# Fitting a minibinder to an RNA polymerase sigma subunit

The site on this target, RNA polymerase subunit sigma, poses a problem of mixed chemistry. Its helices expose leucine, phenylalanine and methionine side chains, with charged residues and loop backbone close by. A binder has to cover the nonpolar surface while leaving the polar groups with partners or access to water.

Target sequence: MGPIFNRYKKKKQIEKSKNLLSELIQEEYEKMFRVTMNYVHNKEEALDVMQDSFHKALAAIEQGKEIERFSAWFYRILIRTAIDAWRKQKRNQSETLEEETIQLAHTMDDSLTDLHGIIEGIDSPEKEILILHFFEGFRLKEIAEILDLNENTVKTKMYRTLNQLRKILQ

Starting minibinder, 77 residues: SPTPDEVEDMRESLEFSRILLRLARKSPGNSRLIQQILELVKAVAEDAKAHPEIHREISEIAEKVERLLAAARRAAQ

The predicted pose of the binder on its target:
Amino acid sequence: MGPIFNRYKKKKQIEKSKNLLSELIQEEYEKMFRVTMNYVHNKEEALDVMQDSFHKALAAIEQGKEIERFSAWFYRILIRTAIDAWRKQKRNQSETLEEETIQLAHTMDDSLTDLHGIIEGIDSPEKEILILHFFEGFRLKEIAEILDLNENTVKTKMYRTLNQLRKILQ
Amino acid sequence: SPTPDEVEDMRESLEFSRILLRLARKSPGNSRLIQQILELVKAVAEDAKAHPEIHREISEIAEKVERLLAAARRAAQ
């Protein structure tokens, strides 16, 4: 089995993975948008995060990455990209706005009266577990794969988050 | 019949729905928040369809949130 056969086999795997990505995008575009919007809260920024995520996924596929759980693998890319974009927005806001203005905006922010704003106050990875499980319907096993945690850890963090929310909302 | 793990997940969905109802009650007149809560409770109820008792309890919570939404909209008129 020579180098030509190995290149053929690798090209076929890459095309299979590209087809899986295309199918996932066609089937779950609105879910991807909702997941992303939980972080950036702006349509144009959410679309930019999604495009960055598609680009990152395609690049990894073209490098010949073997992907066992395609959906979980892609959502890990999407969530990581969304978190990075959210952190970049926080840095840029601090650089372009006065601290008093930023602090006043947070205390008068509509997010305190918005479901996404309440969720934003939850630490990672508990925030992601809440969003993925209750908002987007992922199973705990899938969430464990997406977040690189074992399933018992996901369960424990889920209960802890519900208890924290219950105490806050007394 | 759902497995014990699935029943546990559905009980978590019920607890989450109770938390959301409490949030809606603490925010009277905020129709945007209450509508978001209603949509989420309905989605969570769908995840519990395999357990008729839990599904019914979550659906009752959705009905309570619907009444809060209607009241919030009337107060805005």

Every structure and binding outcome here is computed, and none comes from a measurement. Each round applies substitutions to the parent sequence, meaning the best design so far.

## Round 1

The binder changes L to T at position 33 and D to H at position 47, both in helix 2. L33 rests against target D114 and L115, while D47 has no steady partner.

The pair likely leaves complex formation unaffected and is not kept. T33 retains only target D114, and H47 reaches target E136 and G137. Binder L23 picks up target L115, which may compensate for the smaller threonine.

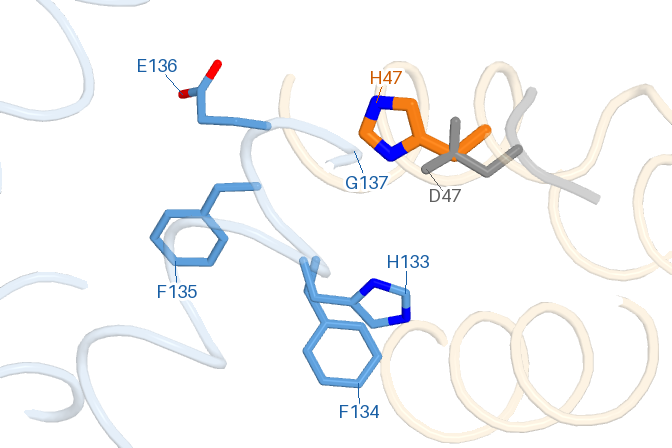
D to H at position 47, with the old side chain gray, the new one orange and target H133 through G137 blue. Each close-up shows one of several predicted models, with close polar atoms joined by dashes; the discussion ignores those that don't recur across predictions.

## Round 2

The substitutions are E to K at position 15 in helix 1 and Q to V at position 36 in helix 2. E15 forms a salt bridge with target R166. Q36 lies against target L115 and hydrogen-bonds to its backbone and to D114.

For binding, the combination is predicted to be very harmful, and it is dropped. No reliable complex emerges. Lysine plausibly repels target R166, and valine cannot replace glutamine's hydrogen bonds, but the two effects are not separated.

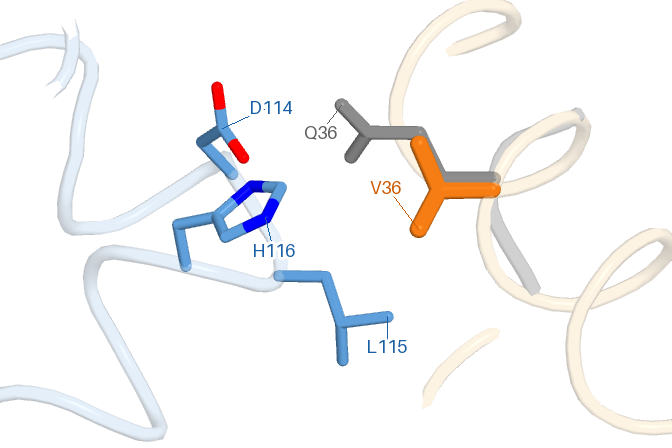
Q to V at position 36, laid onto the parent's pose beside target D114, L115 and H116.

## Round 3

This round tries D to Q at position 5 in helix 1 and R to H at position 32 in helix 2. D5 makes no lasting contact, and R32 forms a salt bridge with target D114.

The predicted affinity holds steady, and the parent sequence stays. Q5 hydrogen-bonds to target K155, while H32 only grazes D114. Either the salt bridge contributes little or the new bond offsets its loss.

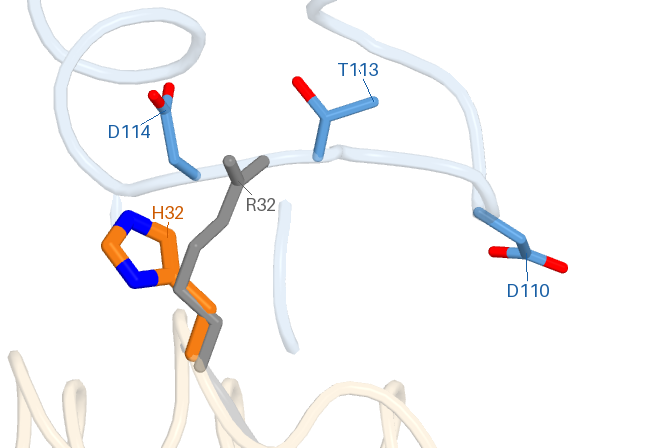
R to H at position 32, near target D110, T113 and D114.

## Round 4

E to S at position 8 in helix 1 accompanies Q to K at position 36. E8 pairs with target K155 and hydrogen-bonds to Y159, while Q36 engages target D114 and L115.

Computed affinity turns out lower, so neither is kept. The binder's placement is uncertain. Serine gives up a complementary charge, and lysine, unlike an amide, can donate hydrogen bonds but not accept them. Either could matter.

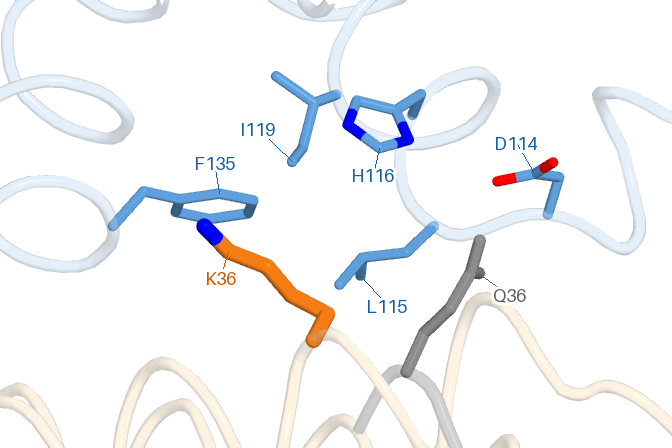
Q to K at position 36, overlaid on the parent's pose near target D114, L115 and F135.

## Round 5

The binder takes R to Y at position 22 in helix 1 and N to Y at position 30 in the following loop. R22 leans on target L169, and N30 just brushes target T113.

Binding-wise, the variant is predicted to be severely impaired and is set aside. There is no trustworthy model of its complex, and the modest original contacts do not explain so large a loss.

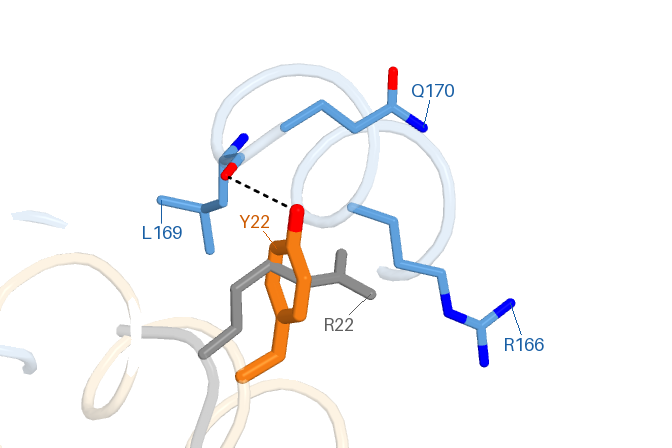
R to Y at position 22, beside target R166, L169 and Q170.

## Round 6

Helix 2 receives R to L at position 32 and Q to I at position 36. Both original residues make polar contacts with target D114, and Q36 also meets target L115.

These substitutions yield what is expected to be a looser binder, so the parent sequence stands. The new contacts cannot be assigned, but two hydrocarbon side chains would plausibly deprive target D114 and the neighboring backbone of partners.

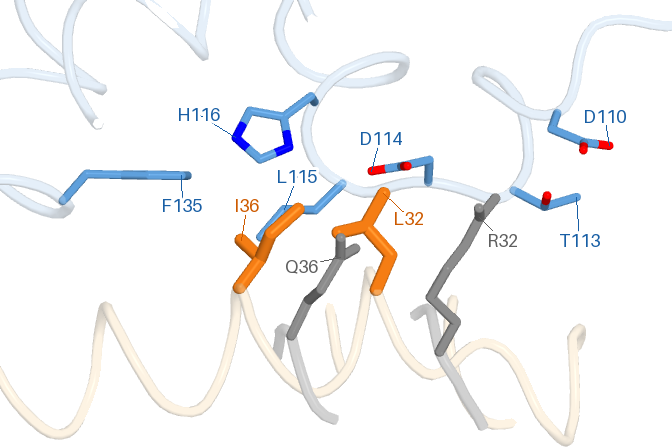
R to L at position 32 and Q to I at position 36, placed on the parent's pose near target T113, D114 and L115.

## Round 7

The substitutions are F to Y at position 16 in helix 1 and L to V at position 40 in helix 2. F16 sits among target L130, F134 and L162, and L40 touches target F135.

The pair likely disfavors complex formation and is discarded. No dependable binding geometry is found. Tyrosine may bury a hydroxyl in nonpolar surroundings, and valine may fall short of target F135.

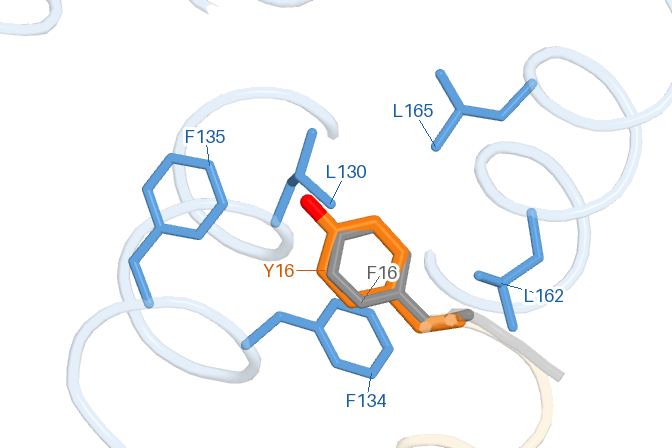
F to Y at position 16, among target L130, F134, F135, L162 and L165.

## Round 8

L to I at position 23 in helix 1 comes with L to F at position 33. L23 contacts target I118 and L169, and L33 contacts target D114 and L115.

The modelled effect on binding is harmful, and neither carries forward. The docking is unresolved, though shape is a plausible cause. Both positions stay hydrophobic, but isoleucine branches nearer the backbone and phenylalanine needs more room.

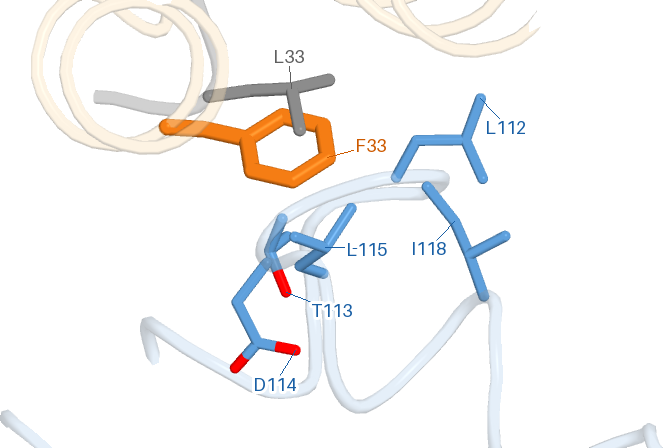
L to F at position 33, beside target L112 through L115 and I118.

## Round 9

This round makes F to L at position 16 and N to L at position 30. F16 occupies the target's L130, F134 and L162 patch, while N30 scarcely reaches target T113.

Predicted affinity declines sharply, and the parent sequence remains. No convincing complex is obtained. Leucine may underfill the patch, or the binder's loop may need asparagine, which adopts turn conformations that most residues tolerate poorly. The latter would also fit round 5.

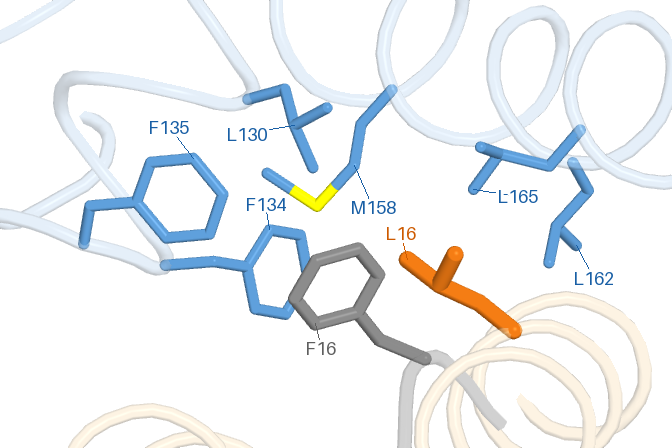
F to L at position 16, among target L130, F134, M158 and L162.

## Round 10

Helix 1 takes D to E at position 9 and E to I at position 12. D9 hardly reaches target L140, and E12 lies against target Y159 and hydrogen-bonds to it.

Computed affinity turns out much higher, and this variant becomes the parent sequence. E9 forms a salt bridge with target R139, hydrogen-bonds to the L140 backbone and touches H133. I12 meets target F134, M158 and Y159. The longer acid probably gains useful reach while position 12 sheds a charge beside nonpolar surface, though their shares are unknown.

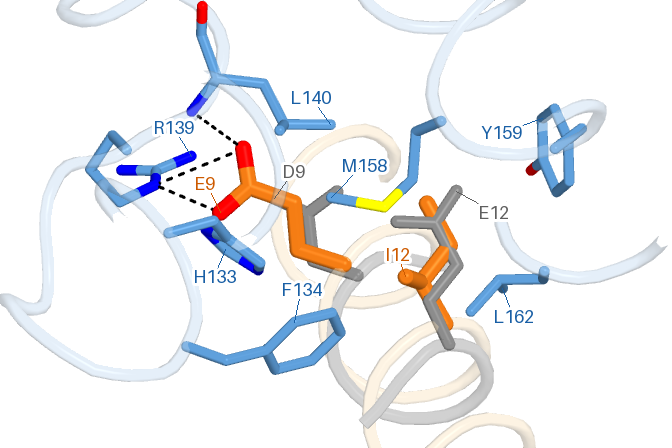
D to E at position 9 and E to I at position 12, with target H133, F134, R139, L140, M158 and Y159.

## Round 11

The substitutions are I to A at position 12 and D to R at position 47. I12 touches target F134, M158 and Y159, while D47 still lacks a stable contact.

Predicted binding is improved, and both enter the parent sequence. A12 keeps target F134 and M158. R47 hydrogen-bonds to the backbone of target F134 and F135 and rests on G137. Arginine's long, donor-rich side chain suits exposed carbonyls, and alanine favors helices and may ease crowding. Either could account for the gain.

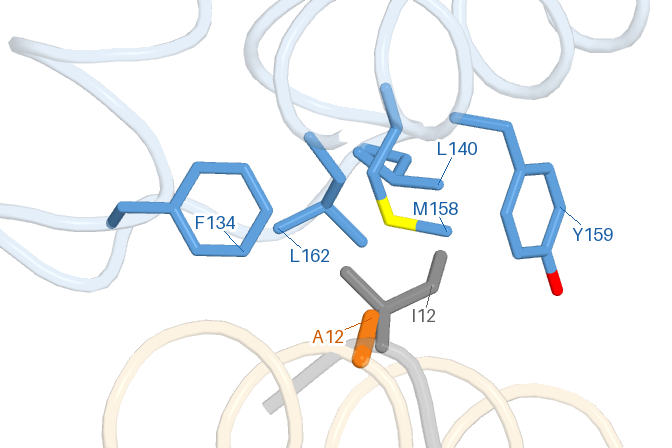
I to A at position 12, facing target F134, M158 and Y159.

## Round 12

Helix 1 receives D to Y at position 5 and E to Y at position 8. D5 skims target R139 and K155, while E8 has its salt bridge to target K155 and hydrogen bond to Y159.

Complex formation is likely unaffected, and the parent sequence is retained. Y5 hydrogen-bonds to the target's G137 backbone and touches R139, while Y8 lies against target L140, K155 and M158. The added packing may balance the lost polar contacts.

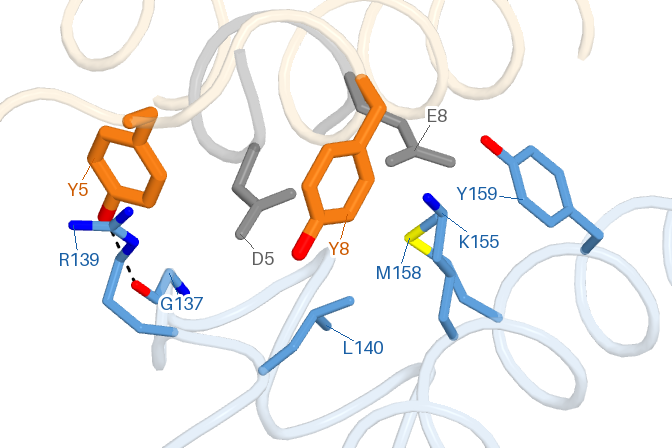
D to Y at position 5 and E to Y at position 8, near target G137, R139, L140, K155 and M158.

## Round 13

R to Q at position 22 is paired with E to K at position 57 in helix 3. R22 now only brushes target L169, and E57 has no regular partner on the target.

For binding, the pair is predicted to be inconsequential and is not adopted. Q22 remains marginal and K57 gains no steady contact, which suggests that both positions have room for polar variation.

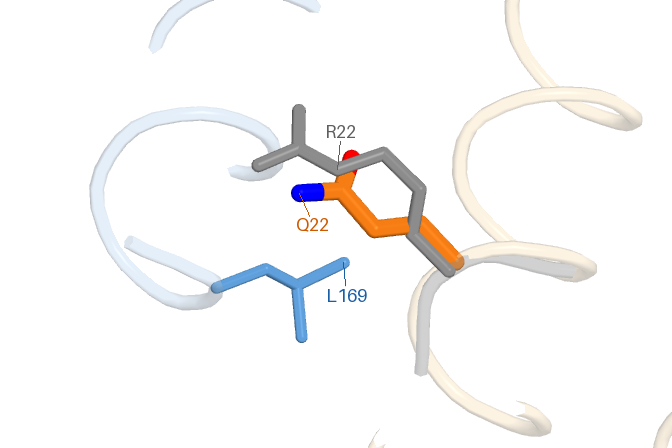
R to Q at position 22, beside target L169.

## Round 14

The binder changes E to Y at position 15 and L to I at position 23. E15 pairs with target R166, and L23 rests on target I118 and L169.

The modelled affinity declines, so the parent sequence stays. Y15 touches target L162 and hydrogen-bonds to N163 and R166, while I23 keeps leucine's partners. Elsewhere, binder E8 loses target Y159 and binder F16 loses target L165, suggesting that helix 1 sits differently. Isoleucine also features in round 8's decline, but is never tested alone.

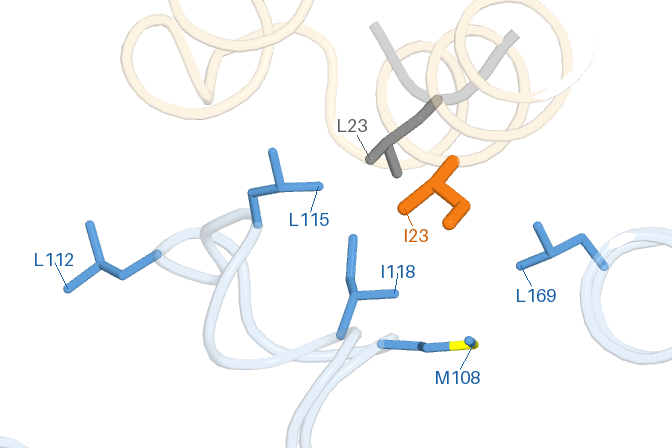
L to I at position 23, near target L115, I118 and L169.

## Round 15

Helix 1 takes E to Y at position 6 and E to Q at position 15. These glutamates form salt bridges with target R139 and R166, respectively.

The substitutions yield a binder predicted to be about equivalent to the parent sequence, and they are not kept. Y6 lies along target R139, while Q15 hydrogen-bonds to target R166 and touches L162. Neutral contacts apparently can stand in for both salt bridges.

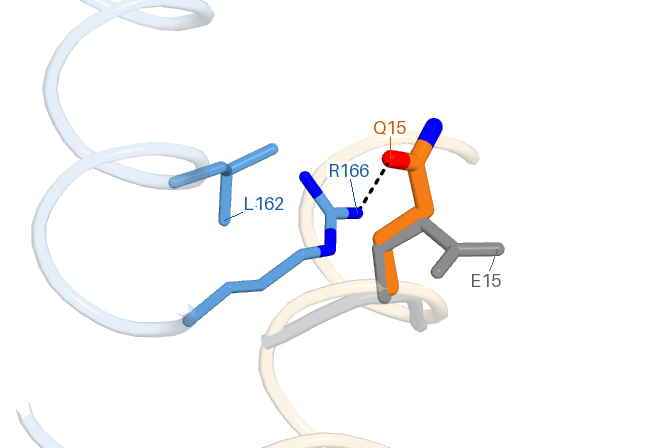
E to Q at position 15, beside target L162 and R166.

## The resulting design

The best design overall is the round 11 variant: SPTPDEVEEMRASLEFSRILLRLARKSPGNSRLIQQILELVKAVAERAKAHPEIHREISEIAEKVERLLAAARRAAQ

It differs from the start by D to E at position 9, E to A at position 12 and D to R at position 47. Its predicted binding is far better, and its interface is modelled with confidence.

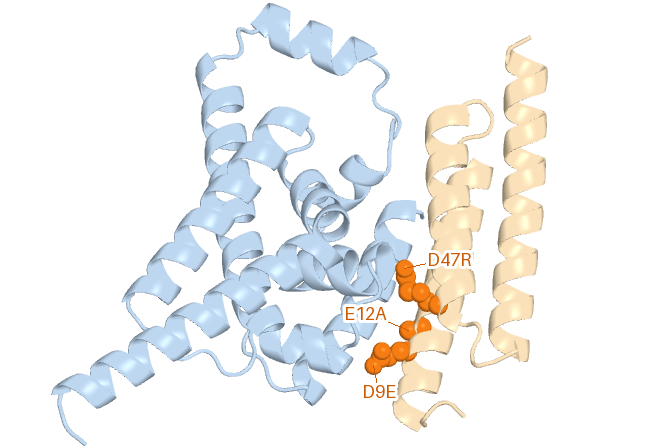
The whole final complex, with the target pale blue, the binder pale orange and side chains that differ from the start as orange spheres.

## What this target wants

The predictions favor a nonpolar center, with binder F16, I19 and L23 covering the target surface around F134, L165 and L169, and binder L33 and L40 meeting target L115 and F135. The better designs have a nonpolar residue at position 12, where alanine is enough. Around this center they favor glutamate at 9, reaching target R139, and arginine at 47, bonding to the target's backbone. Position 15 accepts glutamate or glutamine opposite target R166, and positions 5, 6 and 57 appear tolerant.

Because every substitution comes in a pair, the cautions are inferences. The predictions favor keeping binder Q36, although its hydrogen bonds are not evident in the final model, and N30, although it makes little contact. They argue against lysine facing target R166, and against reshaping binder F16 or L23, even with side chains that look like close relatives.